Designing a minibinder against a TusE/DsrC/DsvC family sulfur relay protein

The target is a TusE/DsrC/DsvC family sulfur relay protein from Desulfobulbaceae.

Target sequence: MATIEHNGKSYNVDEDGFLTKGMEEWDQGWVEYVKSVEGISELTDEHNKVINTLQDYYKKNGIAPMVRILSKTTGFPLKRIYELFPSGPGKGACKMAGLPKPTGCV

Starting binder: GNEIEERAIRIVRERASPKVRELLEEIIEILRKNPDGRAELIDYLLLEFEEEDGDDEEVREAIRRLRQ

Predicted complex (target, then binder):
């Protein structure tokens, strides 16, 4: 358990860098922090669609979607999701979305 | 090891539908940078195979071997 600082704000993270309180702590500052750590140059409408889809799915189902479901729901091919989030839908997109670390998801 | 995997890949490349073959190539590239996702990505491939190819047991078994 640790704390990270970004632009004057503190976030509580687990040992893998995920928000310990999930979407309750989530804000734009968190998105910008994960953007910088992941080396994403610009957050586009496609990035936001993935994030919103993940958050909406989680709110409805209590778990993150498998990547196949994410791909079909967003309409983005698997390859595109990994282009948008180089660390993948789990370690990258779910982290940015303030979801818990997916078990077995990447 | 590598011989079993290479054989499984060849079977999918030779016998699967174009959509399943294309997905296999994408997964291979993704796994070079993101090796932890193997089980989920191969399960994705298997589900797409079930939708596209139906009853080709040789391809199904090849995909299952790639999961390991």
């Amino acid at each position: 358990m640790a704390t990270i600082e970004h632009n004057g704000k503190s976030y509580n993270v687990d040992e893998d860098g995920f928000l310990t309180k999930g979407m309750e702590e989530w804000d734009q500052g968190w998105v910008e922090y994960v953007k910088s750590v992941e080396g994403i140059s610009e957050l586009t409408d496609e990035h936001n669609k993935v994030i919103n889809t993940l958050q909406d799915y989680y709110k409805k189902n209590g778990i993150a979607p498998m990547v196949r479901i994410l791909s079909k729901t967003t309409g983005f091919p698997l390859k595109r999701i990994y282009e948008l989030f180089p660390s993948g839908p789990g370690k990258g997109a779910c982290k940015m979305a303030g979801l818990p670390k997916p078990t077995g998801c990447v | 090891g590598n011989e079993i995997e290479e054989r499984a890949i060849r079977i999918v490349r030779e016998r699967a539908s174009p959509k399943v073959r294309e997905l296999l190539e994408e997964i291979i590239e993704i796994l070079r940078k993101n090796p932890d996702g193997r089980a989920e990505l191969i399960d994705y491939l298997l589900l797409e195979f079930e939708e596209e190819d139906g009853d080709d047991e040789e391809v199904r078994e090849a995909i299952r071997r790639l999961r390991q």

All structures and binding effects here, however plausible, are computed rather than measured.

Problem 1. What does Y44F do in the binder's third helix?

Solution. It is predicted to improve binding. Both rings lie against target V67, R68, S71 and L78, but phenylalanine gives up the hydrogen bond to S71. The hydroxyl may cost more to bury than that bond repays. This variant becomes the parent sequence.

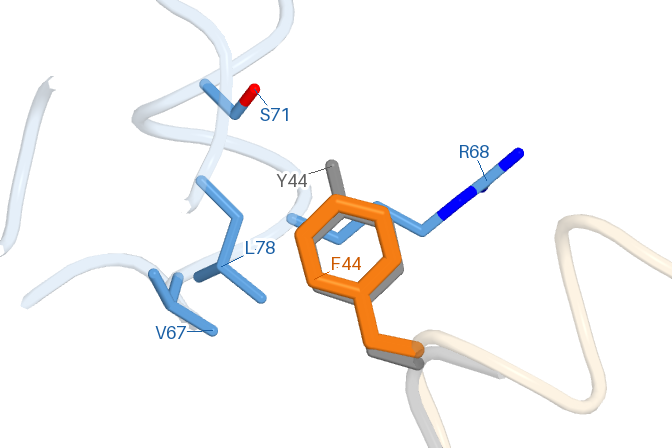
Y44F beside target V67, R68, S71 and L78, with the old side chain gray, the new one orange and target residues blue. In every panel, a dashed line is a polar contact in that particular model; the text follows the consensus of the predictions, so the two can differ.

Problem 2. How do E26Y and D36W fare together?

Solution. The pair is predicted to bind much more weakly and is dropped. In the second helix, Y26 keeps target K79 and adds L78, while loop residue W36 merely rests against target K91, replacing a salt bridge. Removing acids beside lysines may hurt, though neither substitution is tested alone.

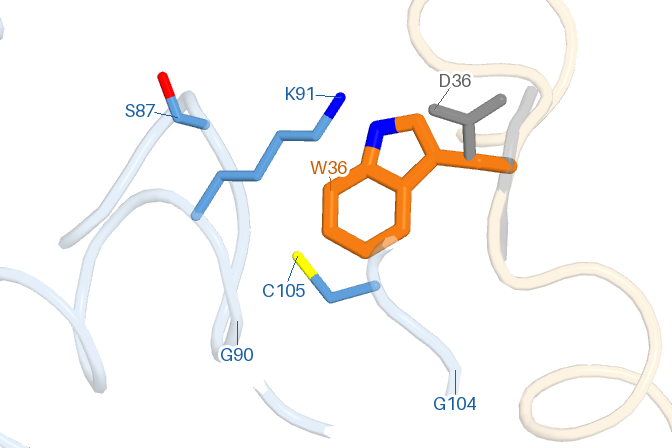
D36W with target S87, K91 and C105.

Problem 3. What follows from N34I in the binder's loop?

Solution. Predicted binding is about the same. Isoleucine retains asparagine's contact with target Y82 and also reaches S87, but the extra nonpolar contact brings no evident gain. N34 stays.

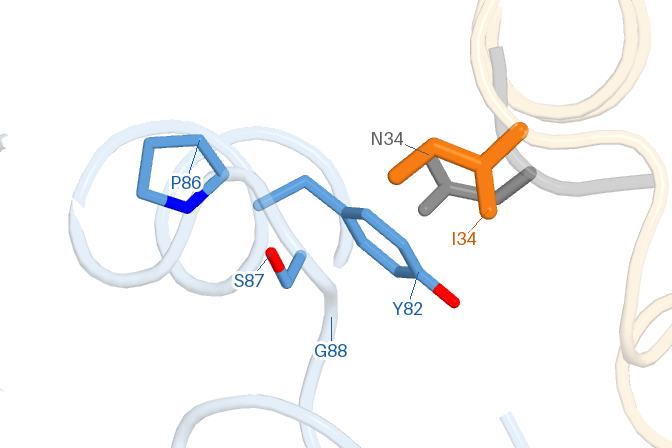
N34I with target Y82, P86 and S87.

Problem 4. What is the effect of L47G in the third helix?

Solution. The prediction hardly moves. Leucine's contact with target R68 gives way to a hydrogen bond from the glycine backbone, suggesting that the side chain is dispensable. The parent sequence is retained.

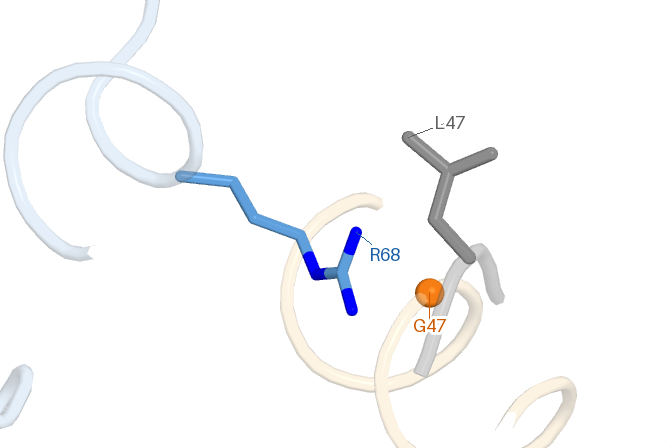
L47G beside target R68.

Problem 5. How does the third helix respond to E40I?

Solution. This substitution is predicted to impair binding severely and is discarded. Glutamate lies against target M66, V67 and V106 and hydrogen-bonds to the V67 backbone. Isoleucine keeps the valine contacts but loses M66 and the bond, and binder E48 and E51 lose their salt bridges to target K72. E40 probably helps seat the whole helix.

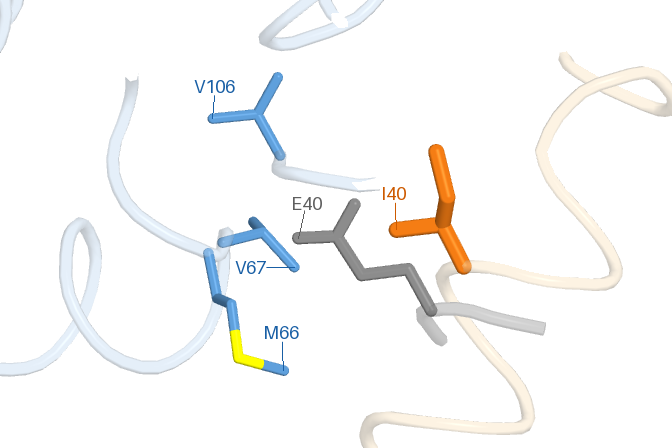
E40I with target M66, V67 and V106.

Problem 6. What happens with I27M, N34L and F44M?

Solution. Much weaker binding is predicted, so none is kept. Binder position 27 only grazes target L78 either way, and L34 adds S87 to the Y82 contact. M44 holds target R68 and L78 but loses V67 and S71. A flexible chain may fill this site less well than a ring, although the round cannot isolate that effect.

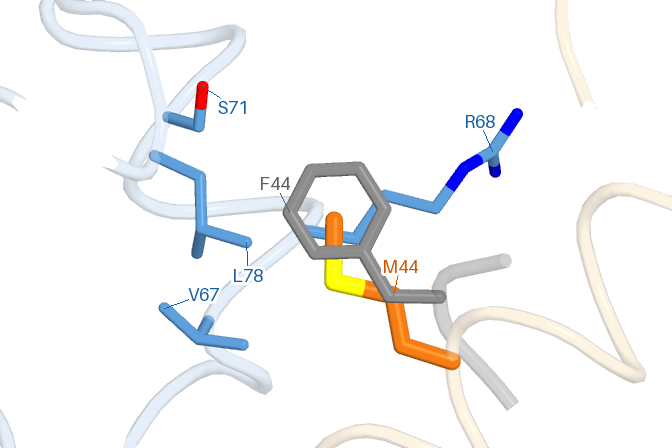
F44M with target V67, R68, S71 and L78.

Problem 7. What comes of combining I4E, N34H and L47G?

Solution. The variant is predicted to bind more tightly, and all three substitutions enter the parent sequence. Position 4, in the first helix, has no lasting target contact before or after. H34 keeps target Y82, adds S87 and hydrogen-bonds to the P86 backbone, while G47 again bonds to R68. Since L47G alone was neutral, histidine's bond is an attractive explanation, but an unproven one.

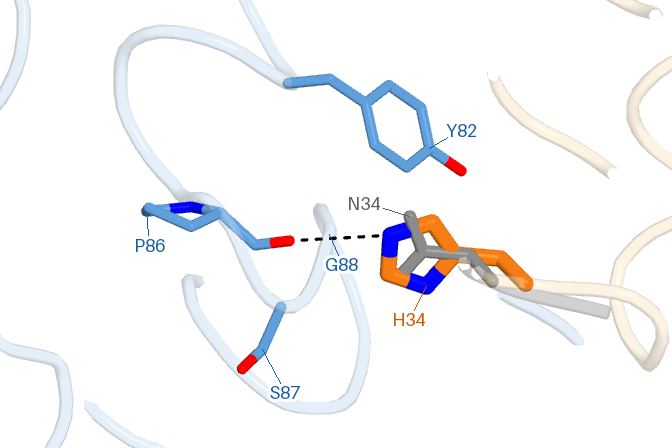
N34H with target Y82, P86 and S87.

Problem 8. How do L23Y, H34I and E48Y affect the design?

Solution. Together they are predicted to impair binding greatly and are rejected. Y23, in the second helix, meets target L78 as leucine did. I34 touches target Y82, P86 and S87 but cannot make histidine's hydrogen bond. In the third helix, Y48 only brushes target R68, forfeiting salt bridges to R68 and K72. Binder E40 also loses its backbone bond, so several polar losses may contribute.

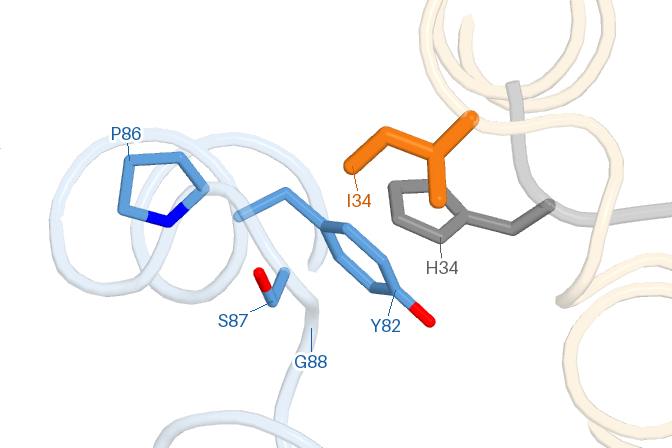
H34I with target Y82, P86 and S87.

Problem 9. What do N2S and E26D do?

Solution. They are predicted to improve binding, and both join the parent sequence. Position 2 stays clear of the target, and D26 touches target K79 as glutamate did, keeping a negative charge nearby. The contacts do not explain the gain.

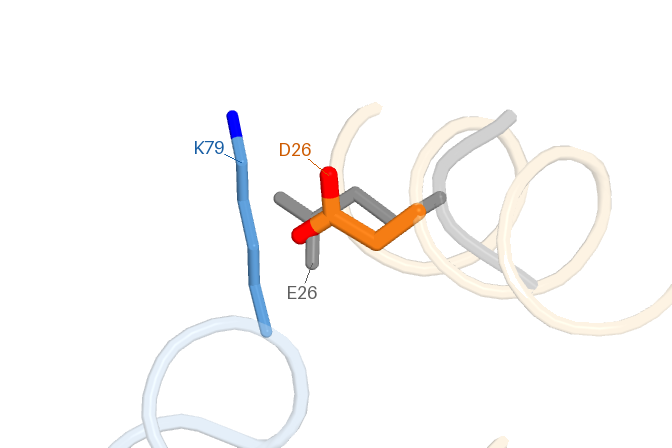
E26D beside target K79.

Problem 10. What results from E40K with E48W?

Solution. The design is predicted to bind far more weakly and is set aside. K40 touches target C105 and V106, abandoning M66 and V67, and W48 loses the salt bridges to target R68 and K72. Lysine cannot accept a backbone hydrogen bond, and tryptophan offers no countercharge, so either could be responsible.

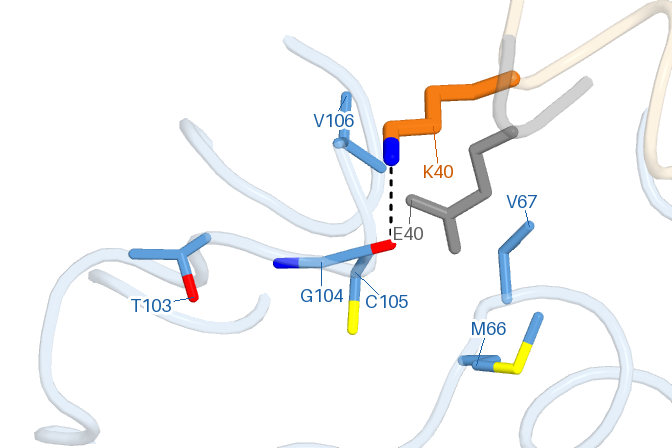
E40K with target M66, V67, C105 and V106.

Problem 11. What does G47N change?

Solution. Predicted binding is essentially unchanged. Asparagine rests against target R68 in place of glycine's backbone bond, apparently an even trade. G47 stays.

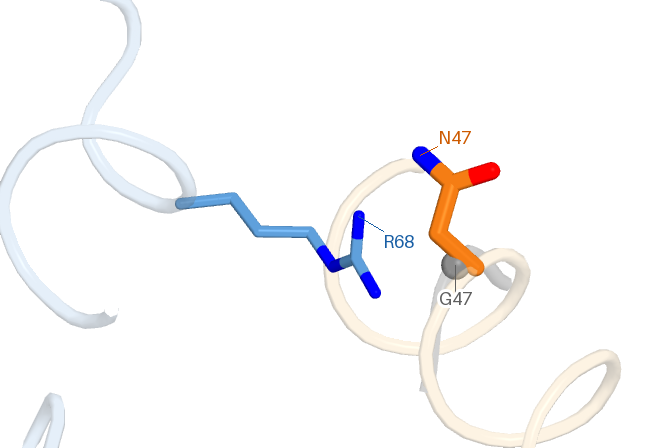
G47N beside target R68.

Problem 12. How does the binder take G37A and L41V?

Solution. No clear change in binding is predicted, and the parent sequence stands. Loop position 37 trades a faint contact with target G104 and C105 for one with Y82. In the third helix, V41 keeps target L78 and adds Y82. These modest nonpolar swaps seem tolerated together.

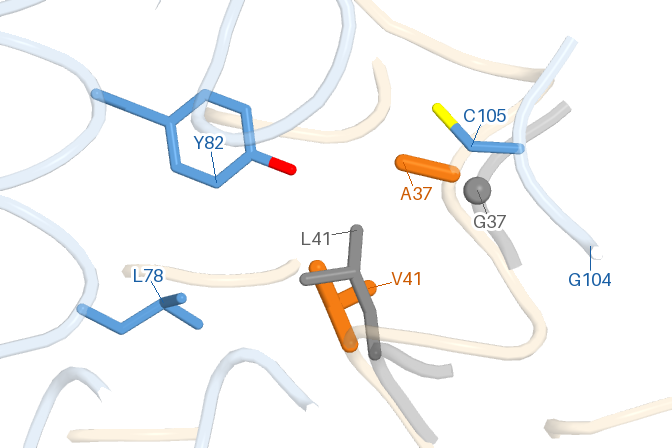
L41V and G37A with target L78, Y82, G104 and C105.

Problem 13. What is the effect of I30M in the second helix?

Solution. It is predicted to impair binding sharply, so I30 stays. Methionine keeps target L78 and Y82 and adds K79, but binder L23 loses L78 and binder D26 loses K79. The longer chain may displace its own helix.

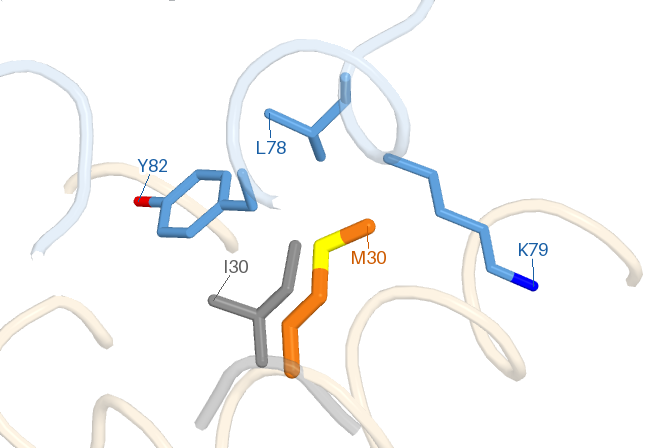
I30M with target L78, K79 and Y82.

Problem 14. How do E40R and E48V fare?

Solution. Far weaker binding is predicted, and neither is adopted. R40 hydrogen-bonds to the backbone of target V106 but leaves M66 and V67. V48 barely reaches target R68 and forms no salt bridges. As in round 10, the pair of acids appears hard to replace.

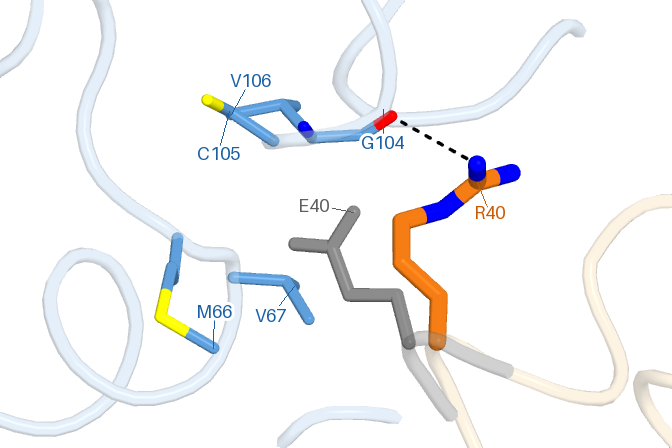
E40R with target M66, V67 and V106.

Problem 15. What follows from K33R, G47A and F49M?

Solution. The variant is predicted to bind about as well as the parent sequence, which is kept. Binder positions 33 and 49 make no sustained target contact in either form. A47 touches target R68 instead of hydrogen-bonding to it, again suggesting a permissive position.

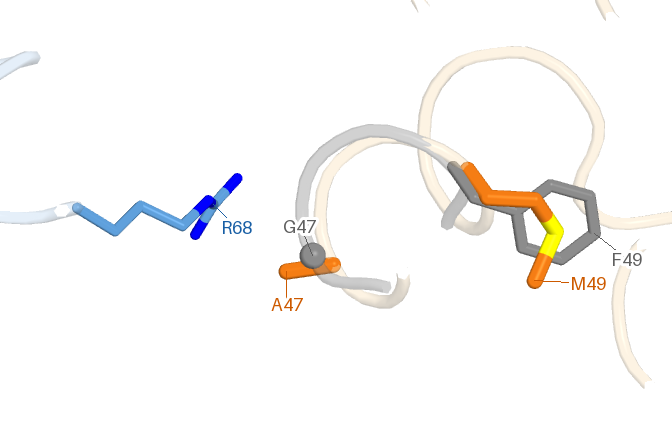
G47A and F49M, with target R68.

Problem 16. What happens with H34Q, F44D and G47D?

Solution. These are predicted to impair binding drastically and are dropped. No reliable bound arrangement emerges, so the new contacts are unknown. Putting a charge where binder F44 met target V67 and L78 is a plausible cause, but the other substitutions may share the blame.

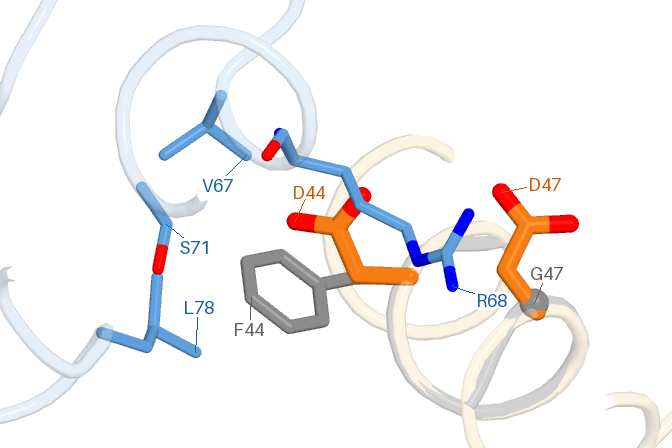
F44D and G47D laid onto the earlier design's pose, with target V67, R68, S71 and L78.

Problem 17. What do L23F, I30V and E51Q do together?

Solution. The variant is predicted to bind much more weakly and is not kept. F23 and V30 both lose target L78, as does binder I27, though V30 retains Y82. In the third helix, Q51 trades salt bridges with target R68 and K72 for a hydrogen bond to R68. Both packing and charge pairing may matter.

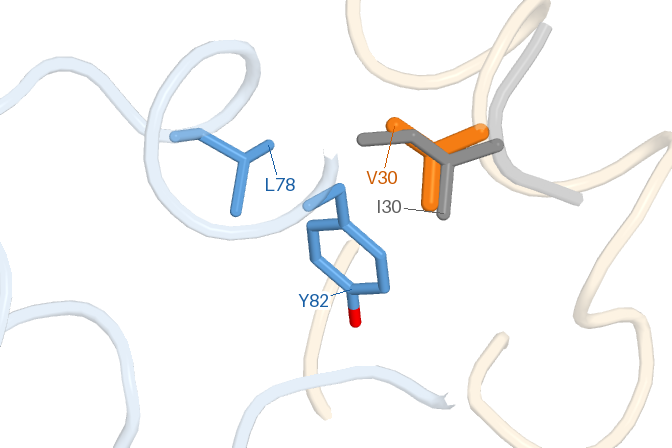
I30V with target L78 and Y82.

The best design comes from round 9. It carries N2S, I4E, E26D, N34H, Y44F and L47G, and is predicted to bind much more tightly than the starting binder.

Final binder: GSEEEERAIRIVRERASPKVRELLEDIIEILRKHPDGRAELIDFLLGEFEEEDGDDEEVREAIRRLRQ

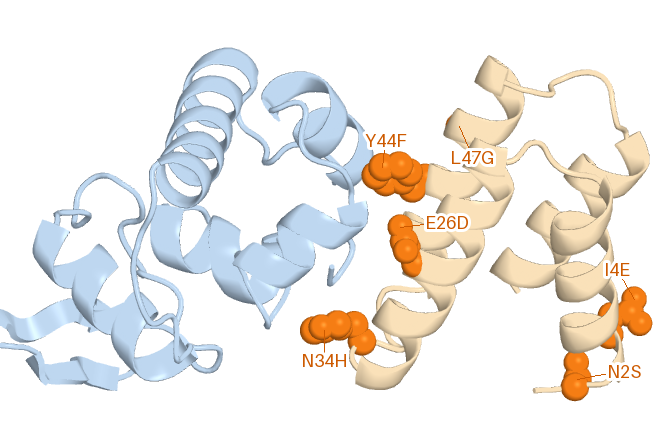
The final complex, with the target pale blue, the binder pale orange and side chains that differ from the start as orange spheres.

The predictions favor a nonpolar core on the binder: L23, I27, I30 and L41 around target L78, with I30 also meeting Y82, and F44 against target V67, R68, S71 and L78. Phenylalanine is preferred to tyrosine at 44, and isoleucine to methionine at 30. Binder position 47 accepts glycine, alanine, asparagine or leucine.

Around that core they favor specific polar partners. Binder E40, bonded to the target V67 backbone, has the most direct support. Evidence from combined substitutions points to H34 at the target P86 backbone, and to acids facing the target's basic residues: D26 near K79, D36 with K91, and E48 and E51 with R68 and K72. Avoid trading these acids for hydrophobic or positive side chains, or giving up the ring at 44, since every variant that did so is predicted to bind much more weakly.